The target is large ribosomal subunit protein uL11, or a portion of it: MAAKKVVKQIKLQVEAGKANPAPPVGPALGQAGLNIMEFCKQFNERSKNQMGLKLPVVITVYSDRSFTFVTKSPPAALLVMKALGLQGGSATPHTVKVGTIKRAQLEEIAKTKMEDLNANDMDAAVKIIAGTCRSMGVNVE

The starting design is a 68-residue minibinder: SDEDEYWRIGWDLGEFFDELARRRPRVARRLLREIRDFLYRYFGRPLSEEDRRLYRRLRRRFLRWRAQ

Predicted structure:
Amino acid sequence: MAAKKVVKQIKLQVEAGKANPAPPVGPALGQAGLNIMEFCKQFNERSKNQMGLKLPVVITVYSDRSFTFVTKSPPAALLVMKALGLQGGSATPHTVKVGTIKRAQLEEIAKTKMEDLNANDMDAAVKIIAGTCRSMGVNVE
Amino acid sequence: SDEDEYWRIGWDLGEFFDELARRRPRVARRLLREIRDFLYRYFGRPLSEEDRRLYRRLRRRFLRWRAQ
Repeated sequence: MAAKKVVKQIKLQVEAGKANPAPPVGPALGQAGLNIMEFCKQFNERSKNQMGLKLPVVITVYSDRSFTFVTKSPPAALLVMKALGLQGGSATPHTVKVGTIKRAQLEEIAKTKMEDLNANDMDAAVKIIAGTCRSMGVNVE
Repeated sequence: SDEDEYWRIGWDLGEFFDELARRRPRVARRLLREIRDFLYRYFGRPLSEEDRRLYRRLRRRFLRWRAQ
């Protein structure tokens, strides 16, 4: 049996942790004959640490009707911005301020980047996120 | 839609910020700060036409910087 052949690619933007059969996911996958619920389950599991973001997804469809998908990891700048918003409860993005995040929030962001990049070096991930914070004028407690 | 455009613009500027900050922050300090200020001001809000014009200007400046 020959190796699988790529039939097409489907490009979507899907809210992290909230994929479901409604448009745009269901119609796009249904037209390709894919298992919509299986995609939603896998995507939601992979993206649960990124909720609050809409992620670009590229789904590769194969000749045996199987699929794979990839999503881009969020920019670290956006993850820091999201953490600042959660830290304020109802923080408004129209206020310019020197924000502060807790060490625990920084470590959660680093874990997200490590999992998205399949990296095994947490110290490197923490340093990257700390560097982003410094460039944004964000203090770490 | 406006929501899709918001996410695309925020994602693009976040990626520009990360690249500028990682590679040559001193050379591009003003551009880095302007992108940061845009993200702080407009994250999570609908964008006006002025905001979209600013985004296009920032994108052009970033692409010129990267092409050097």

The site on the target combines a strand carrying K54, L55 and P56, a loop running from K72 to P75, and helical surface that includes A76, A77, L78, M81 and M136. From the binder's first helix, W7, W11 and F17 lie against this surface, while D4, E15 and D18 make polar contacts. The binder's R36 and Y40, in the second helix, and F43, in the following loop, meet the target around its methionines.

Nothing here was tested at the bench; all structures and effects on binding are a model's predictions. Each round mutates the parent, meaning the best design so far, and compares the variant with it.

Round 1. The binder's D37, in the second helix, has no lasting contact with the target. Does binding get better or worse with D37E?

Prediction: Most likely neither. E37 also makes no lasting contact. The mutation keeps the charge and adds one methylene where the target seems to take little notice. The parent stays.

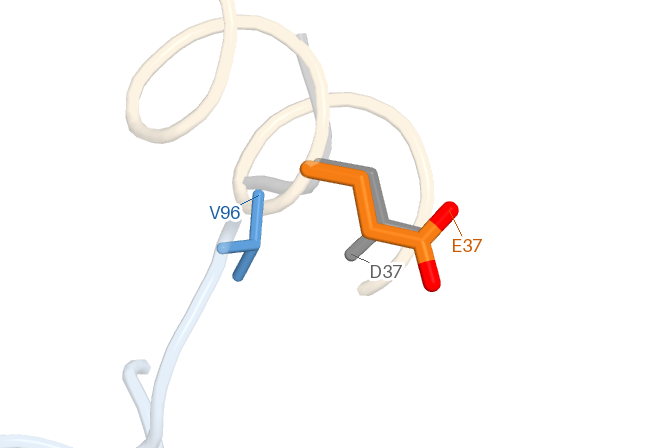
D37E near the target's V96, with the old side chain gray, the new one orange and target residues blue, as in all the close-ups. Dashes in these pictures mark polar contacts in a single prediction; the description keeps to bonds found in a majority of the models.

Round 2. In the binder's first helix, D4 forms a salt bridge with the target's K54. D18 rests against the target's P75 and A76 and hydrogen-bonds to the backbone of A76 and A77. True or false: D4N+D18A and the parent bind about equally?

Prediction: False; the variant binds worse. The binder sits differently, and neither new residue keeps a stable contact. Asparagine lacks the charge for a salt bridge, and alanine's side chain cannot accept hydrogen bonds. Either loss could be responsible, and the parent is kept.

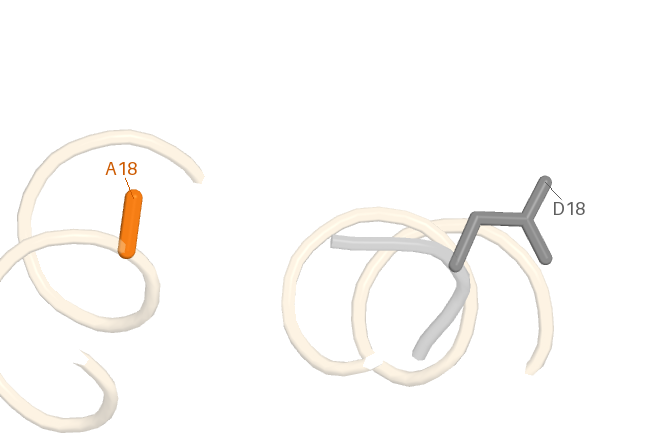
D18A, with the old binder superimposed on the new pose and no target residue near enough to draw.

Round 3. The binder's R41, in the second helix, has no regular partner on the target. What is the effect of R41I on binding?

Prediction: Negative. I41 finds no partner either, but other contacts shift. The binder's R29 reaches the target's R134 backbone and S135, and its L32 meets M136, while its F43 loses the target's L78. Replacing a charged, helix-friendly residue with a branched, nonpolar one may nudge the helix, though the contacts give no clear cause. The parent stays.

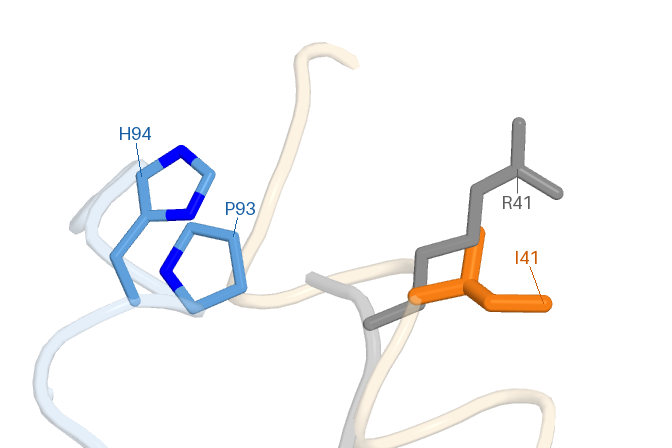
R41I with the target's P93 and H94.

Round 4. R45, in the binder's loop after the second helix, has no persistent hold on the target. Does R45Y help or hurt?

Prediction: It hurts badly. The variant cannot be placed on the target with confidence, so it is dropped. No lost contact explains this. The arginine may matter through its charge or its influence on the loop's shape.

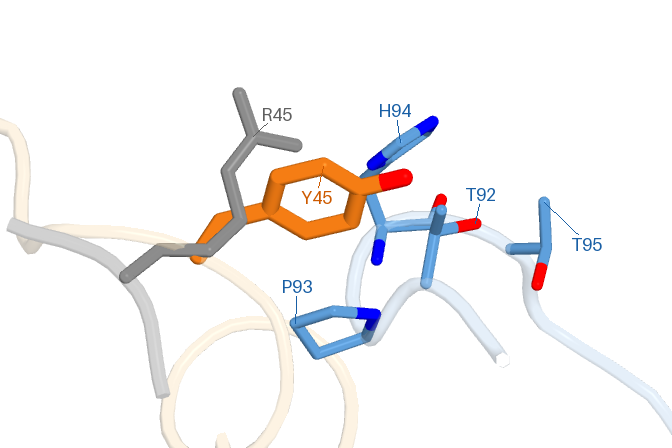
R45Y overlaid on the parent's pose, beside the target's T92, P93, H94 and T95.

Round 5. The binder's W11, in the first helix, lies against the target's L55, P56 and the stretch from K72 to P75. Nearby, the binder's D18 bonds to the target backbone at A76 and A77. In which direction does W11M+D18M push binding?

Prediction: Steeply downward. No reliable binding arrangement emerges, and the parent remains. Methionine offers neither the flat face of tryptophan, well suited to proline rings, nor the hydrogen-bonding carboxylate of aspartate. Both losses are plausible causes, and this round cannot separate them.

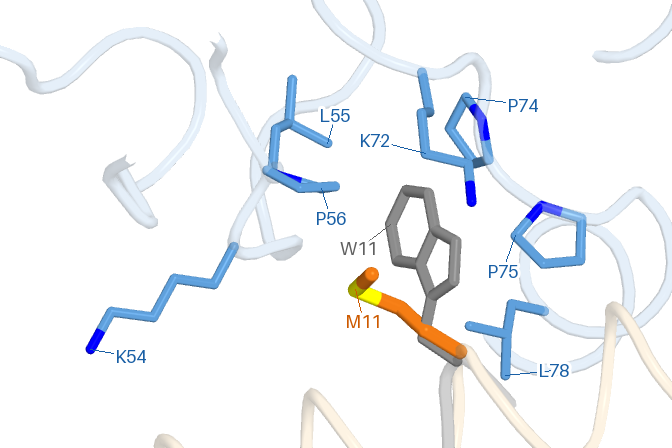
W11M overlaid on the parent's pose, with the target's K54, L55, P56, K72, P74, P75 and L78.

Round 6. The binder's L39, in the second helix, only grazes the target's A77, L78 and M81. Is binding better or worse with L39N?

Prediction: Much worse, most likely. The model no longer settles on a convincing complex, and the parent stays. Leucine here probably helps the binder's helices fit together beside a nonpolar part of the target. A polar amide would suit that setting poorly, however light the direct contact.

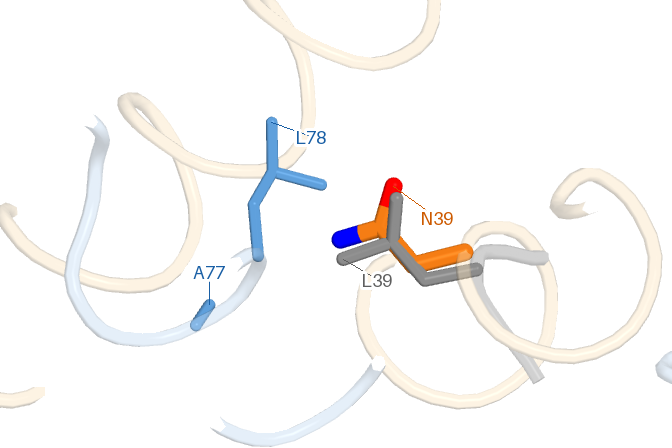
L39N overlaid on the parent's pose, next to the target's A77 and L78.

Round 7. The binder's W11 covers the target's P56, P74 and P75 and their neighbors, while its loop residue G44 just brushes the target's P93. True or false: W11L+G44W binds about as well as the parent?

Prediction: False; it binds far worse. Its position on the target is uncertain, and it is set aside. Leucine is nonpolar but covers much less surface than tryptophan. Glycine also permits backbone turns that tryptophan resists, so the damage could arise at either position.

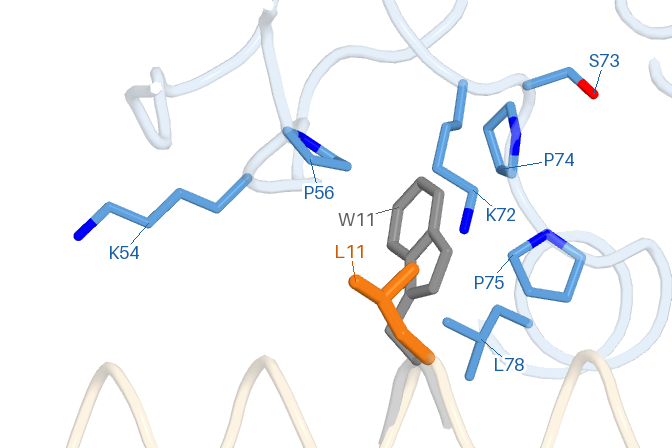
W11L overlaid on the parent's pose, with the target's K54, P56, K72, S73, P74, P75 and L78.

Round 8. The binder's W11 spans the target's strand and proline-rich loop, whereas its R45 has no fixed partner. What does W11Y+R45T do to binding?

Prediction: The effect is strongly negative. No trustworthy complex results, so the parent stands. Tyrosine is aromatic, but its single ring may be too small for this patch. However, replacing R45 was costly on its own in round 4, so the tyrosine cannot be singled out.

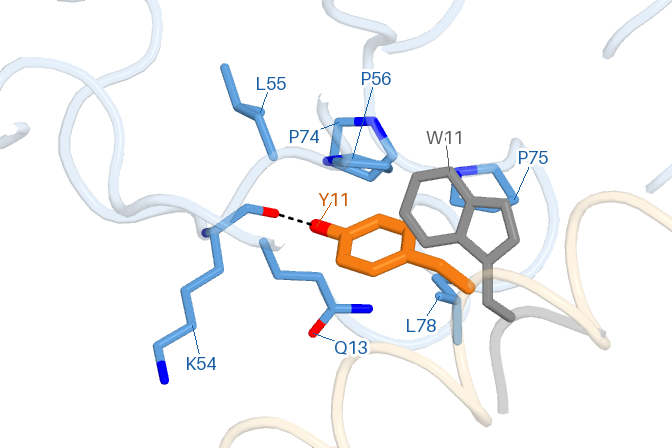
W11Y with the target's Q13, K54, L55, P56, P74, P75 and L78.

Round 9. The binder's R36, in the second helix, leans on the target's M136. Does R36Q help or hurt?

Prediction: It hurts. Yet Q36 still touches M136 and adds a hydrogen bond to its backbone, and the binder's Y40 picks up the target's V98. These contacts do not account for the decline; arginine's charge or length may contribute something they miss. The parent is retained.

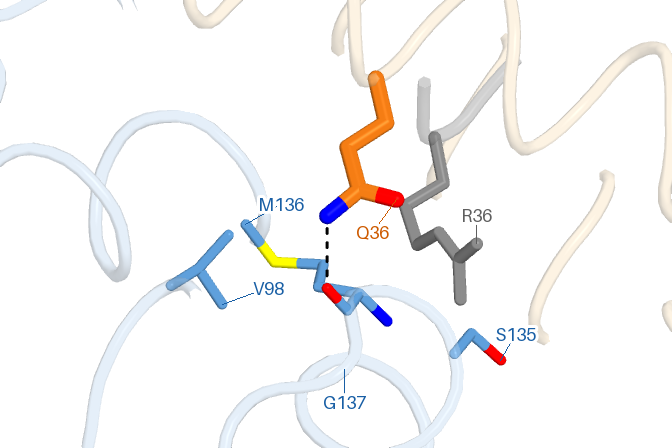
R36Q with the target's V98, S135, M136 and G137.

Round 10. Near the start of the binder's first helix, E3 makes only glancing contact with the target's K54. Which way does E3D move binding?

Prediction: Upward. D3 forms a salt bridge with K54, joining the one from the binder's D4. Since the charge is unchanged, the gain probably comes from geometry, with the shorter, less flexible side chain holding its carboxylate where the lysine can reach it. The E3D variant becomes the parent.

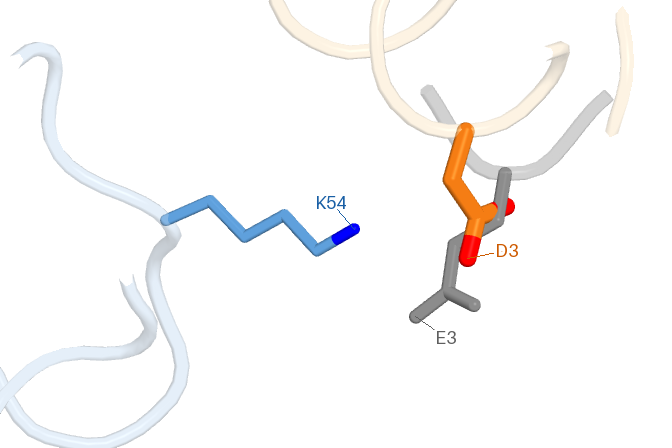
E3D with the target's K54.

Round 11. The binder's D18 sits against the target's P75 and A76, hydrogen-bonded to the backbone of A76 and A77. With D18W, does the binder hold the target more tightly or more loosely?

Prediction: Far more loosely, most likely. The binder cannot be positioned with any assurance, and the parent stays. The target's A76 and A77 begin a helix, where exposed backbone NH groups welcome a carboxylate. Alanine, methionine and tryptophan all lack one, which fits every result at this position, though only this round changes D18 alone.

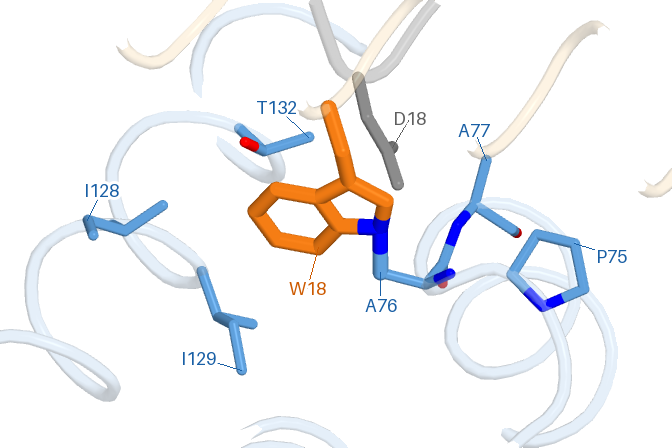
D18W with the target's P75, A76, A77, I128, I129 and T132.

Round 12. In the parent, the binder's D4 touches the target's Q13 and pairs with K54, while its D37 has no consistent contact. True or false: D4E+D37E leaves binding about the same?

Prediction: False; the variant binds worse. E4 loses the salt bridge and only skims Q13 and K54. E37 remains unengaged, and the binder's R36 gains a hydrogen bond to the target's S135 backbone. Because D37E was neutral in round 1, D4E is the likelier cause, suggesting that reach matters here as well as charge. The parent stays.

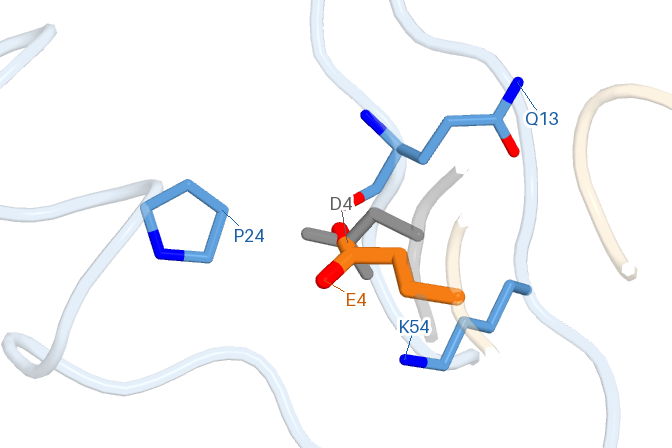
D4E, with the old binder superimposed on the new pose, near the target's Q13, P24 and K54.

Round 13. The binder's Y40 contacts the target's M81, L86 and M136 and hydrogen-bonds to the M136 backbone. Its F43 lies against the target's L78, M81, L86 and Q87. What is the effect of Y40F+F43Y?

Prediction: Neutral. F40 gives up the hydrogen bond and rests on the target's L84 and M136, while Y43 keeps only M81. Both positions remain aromatic, which may be enough for this largely nonpolar patch. With no clear gain, the parent is kept.

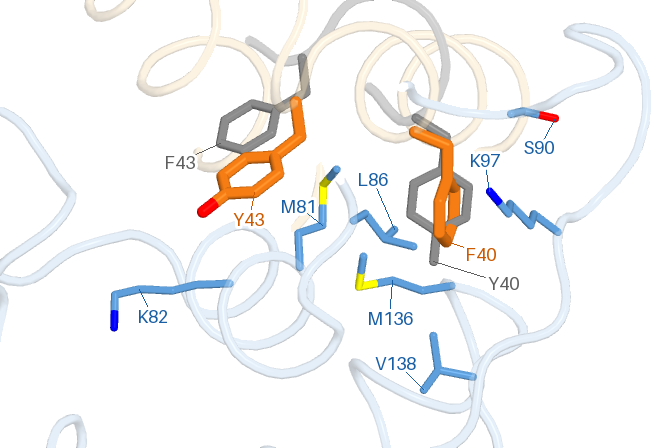
Y40F+F43Y with the target's M81, K82, L86, S90, K97, M136 and V138.

Round 14. The binder's F43 again starts against the target's L78, M81, L86 and Q87. Does F43Y alone help or hurt?

Prediction: Neither. Y43 retains all of these except L86, and the binder's R45 now touches the target's P93. The ring seems to do the work, with room for a hydroxyl but no reward for it. Together with round 13, this suggests that the Y40 hydrogen bond is dispensable. The parent is unchanged.

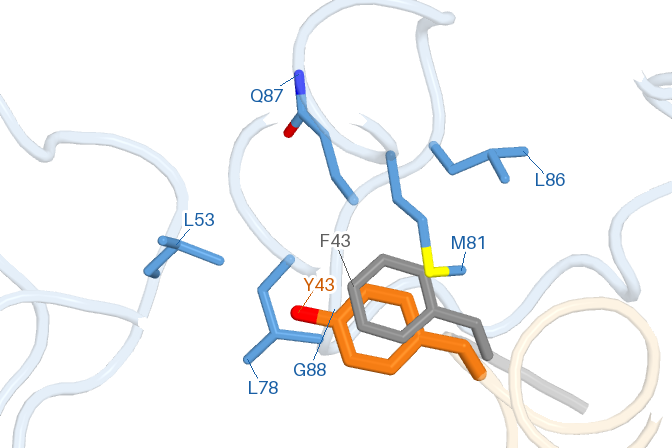
F43Y with the target's L53, L78, M81, L86, Q87 and G88.

Round 15. The binder's W11 nestles against the target's L55, P56, K72, S73, P74 and P75. In which direction does W11Q push binding?

Prediction: Sharply downward. The model finds no dependable way to seat the binder, and the parent stays. With W11 changed alone, the loss can be assigned to this position. Methionine, leucine, tyrosine and glutamine are all smaller than tryptophan, so a need for its broad ring system would fit each variant tried.

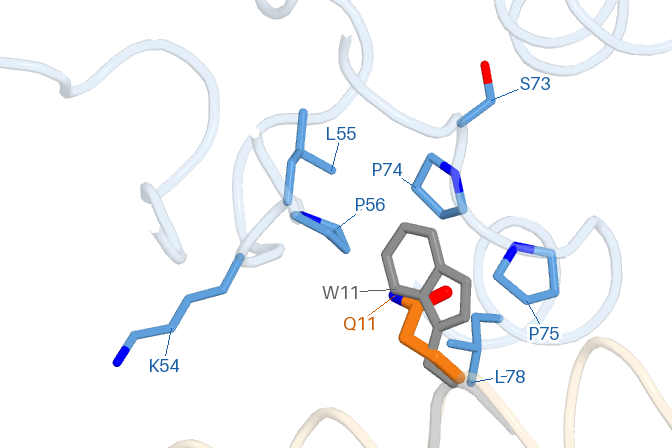
W11Q overlaid on the parent's pose, with the target's K54, L55, P56, S73, P74, P75 and L78.

Round 16. G10, in the binder's first helix, scarcely reaches the target's L78. The binder's Y40 contacts the target's M81, L86 and M136, with a hydrogen bond to the M136 backbone. Is binding better or worse with G10I+Y40F?

Prediction: Much better, most likely. I10 now presses against the target's L78, F40 settles on M81 and L84, and the binder's F43 gains the target's K82. Isoleucine probably fills space that glycine left empty, and may steady the helix too. Round 13 hints that Y40F does little by itself, but neither mutation was tried alone, so the credit belongs to the pair. This variant becomes the parent, carrying E3D+G10I+Y40F.

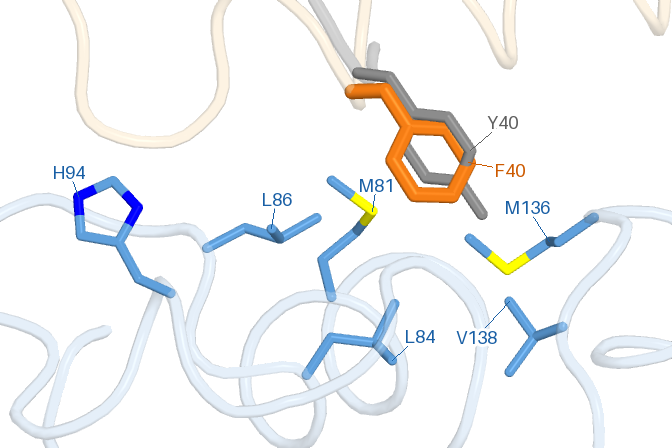
Y40F with the target's M81, L84, L86, H94, M136 and V138.

Round 17. In this parent, the binder's D37 still has no stable contact with the target. True or false: the D37E variant binds about equally?

Prediction: True, about equally. E37 stays out of the interface, as in round 1, so either acid appears acceptable. The parent stays.

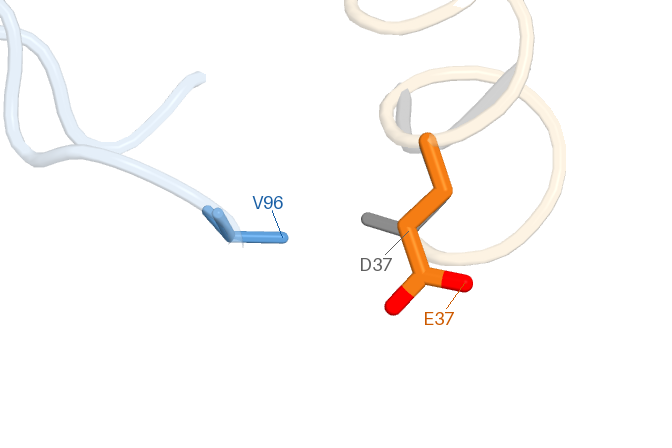
D37E near the target's V96.

The best design overall is the round 16 variant, E3D+G10I+Y40F. It has a confidently modelled interface and is predicted to bind far better than the starting design.

Its sequence is: SDDDEYWRIIWDLGEFFDELARRRPRVARRLLREIRDFLFRYFGRPLSEEDRRLYRRLRRRFLRWRAQ

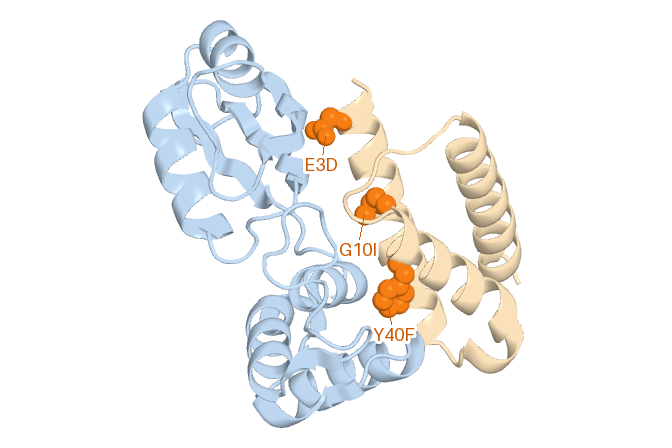
The whole final complex, with the target pale blue, the binder pale orange and the side chains that differ from the start as orange spheres.

For this target, the predictions favor a nonpolar interface with precisely placed acids. The binder needs tryptophan at 11 for the target's proline-rich patch and aspartate at 18 for the backbone of A76 and A77. Aspartates at binder positions 3 and 4 suit the target's K54 better than glutamates appear to. Isoleucine at 10, against the target's L78, is favored together with phenylalanine at 40, against M81 and L84, while position 43 accepts phenylalanine or tyrosine. The binder's W7, E15 and F17 also carry the modelled interface, meeting the target's L53 and K54, its K72 and P75, and its A77, S135 and M136 respectively, but were never varied.

The predictions argue against shrinking the binder's W11, removing the carboxylate of D18 or making L39 polar. They also favor keeping its R36, R41 and R45, since a residue can matter even when it shows little or no direct contact with the target.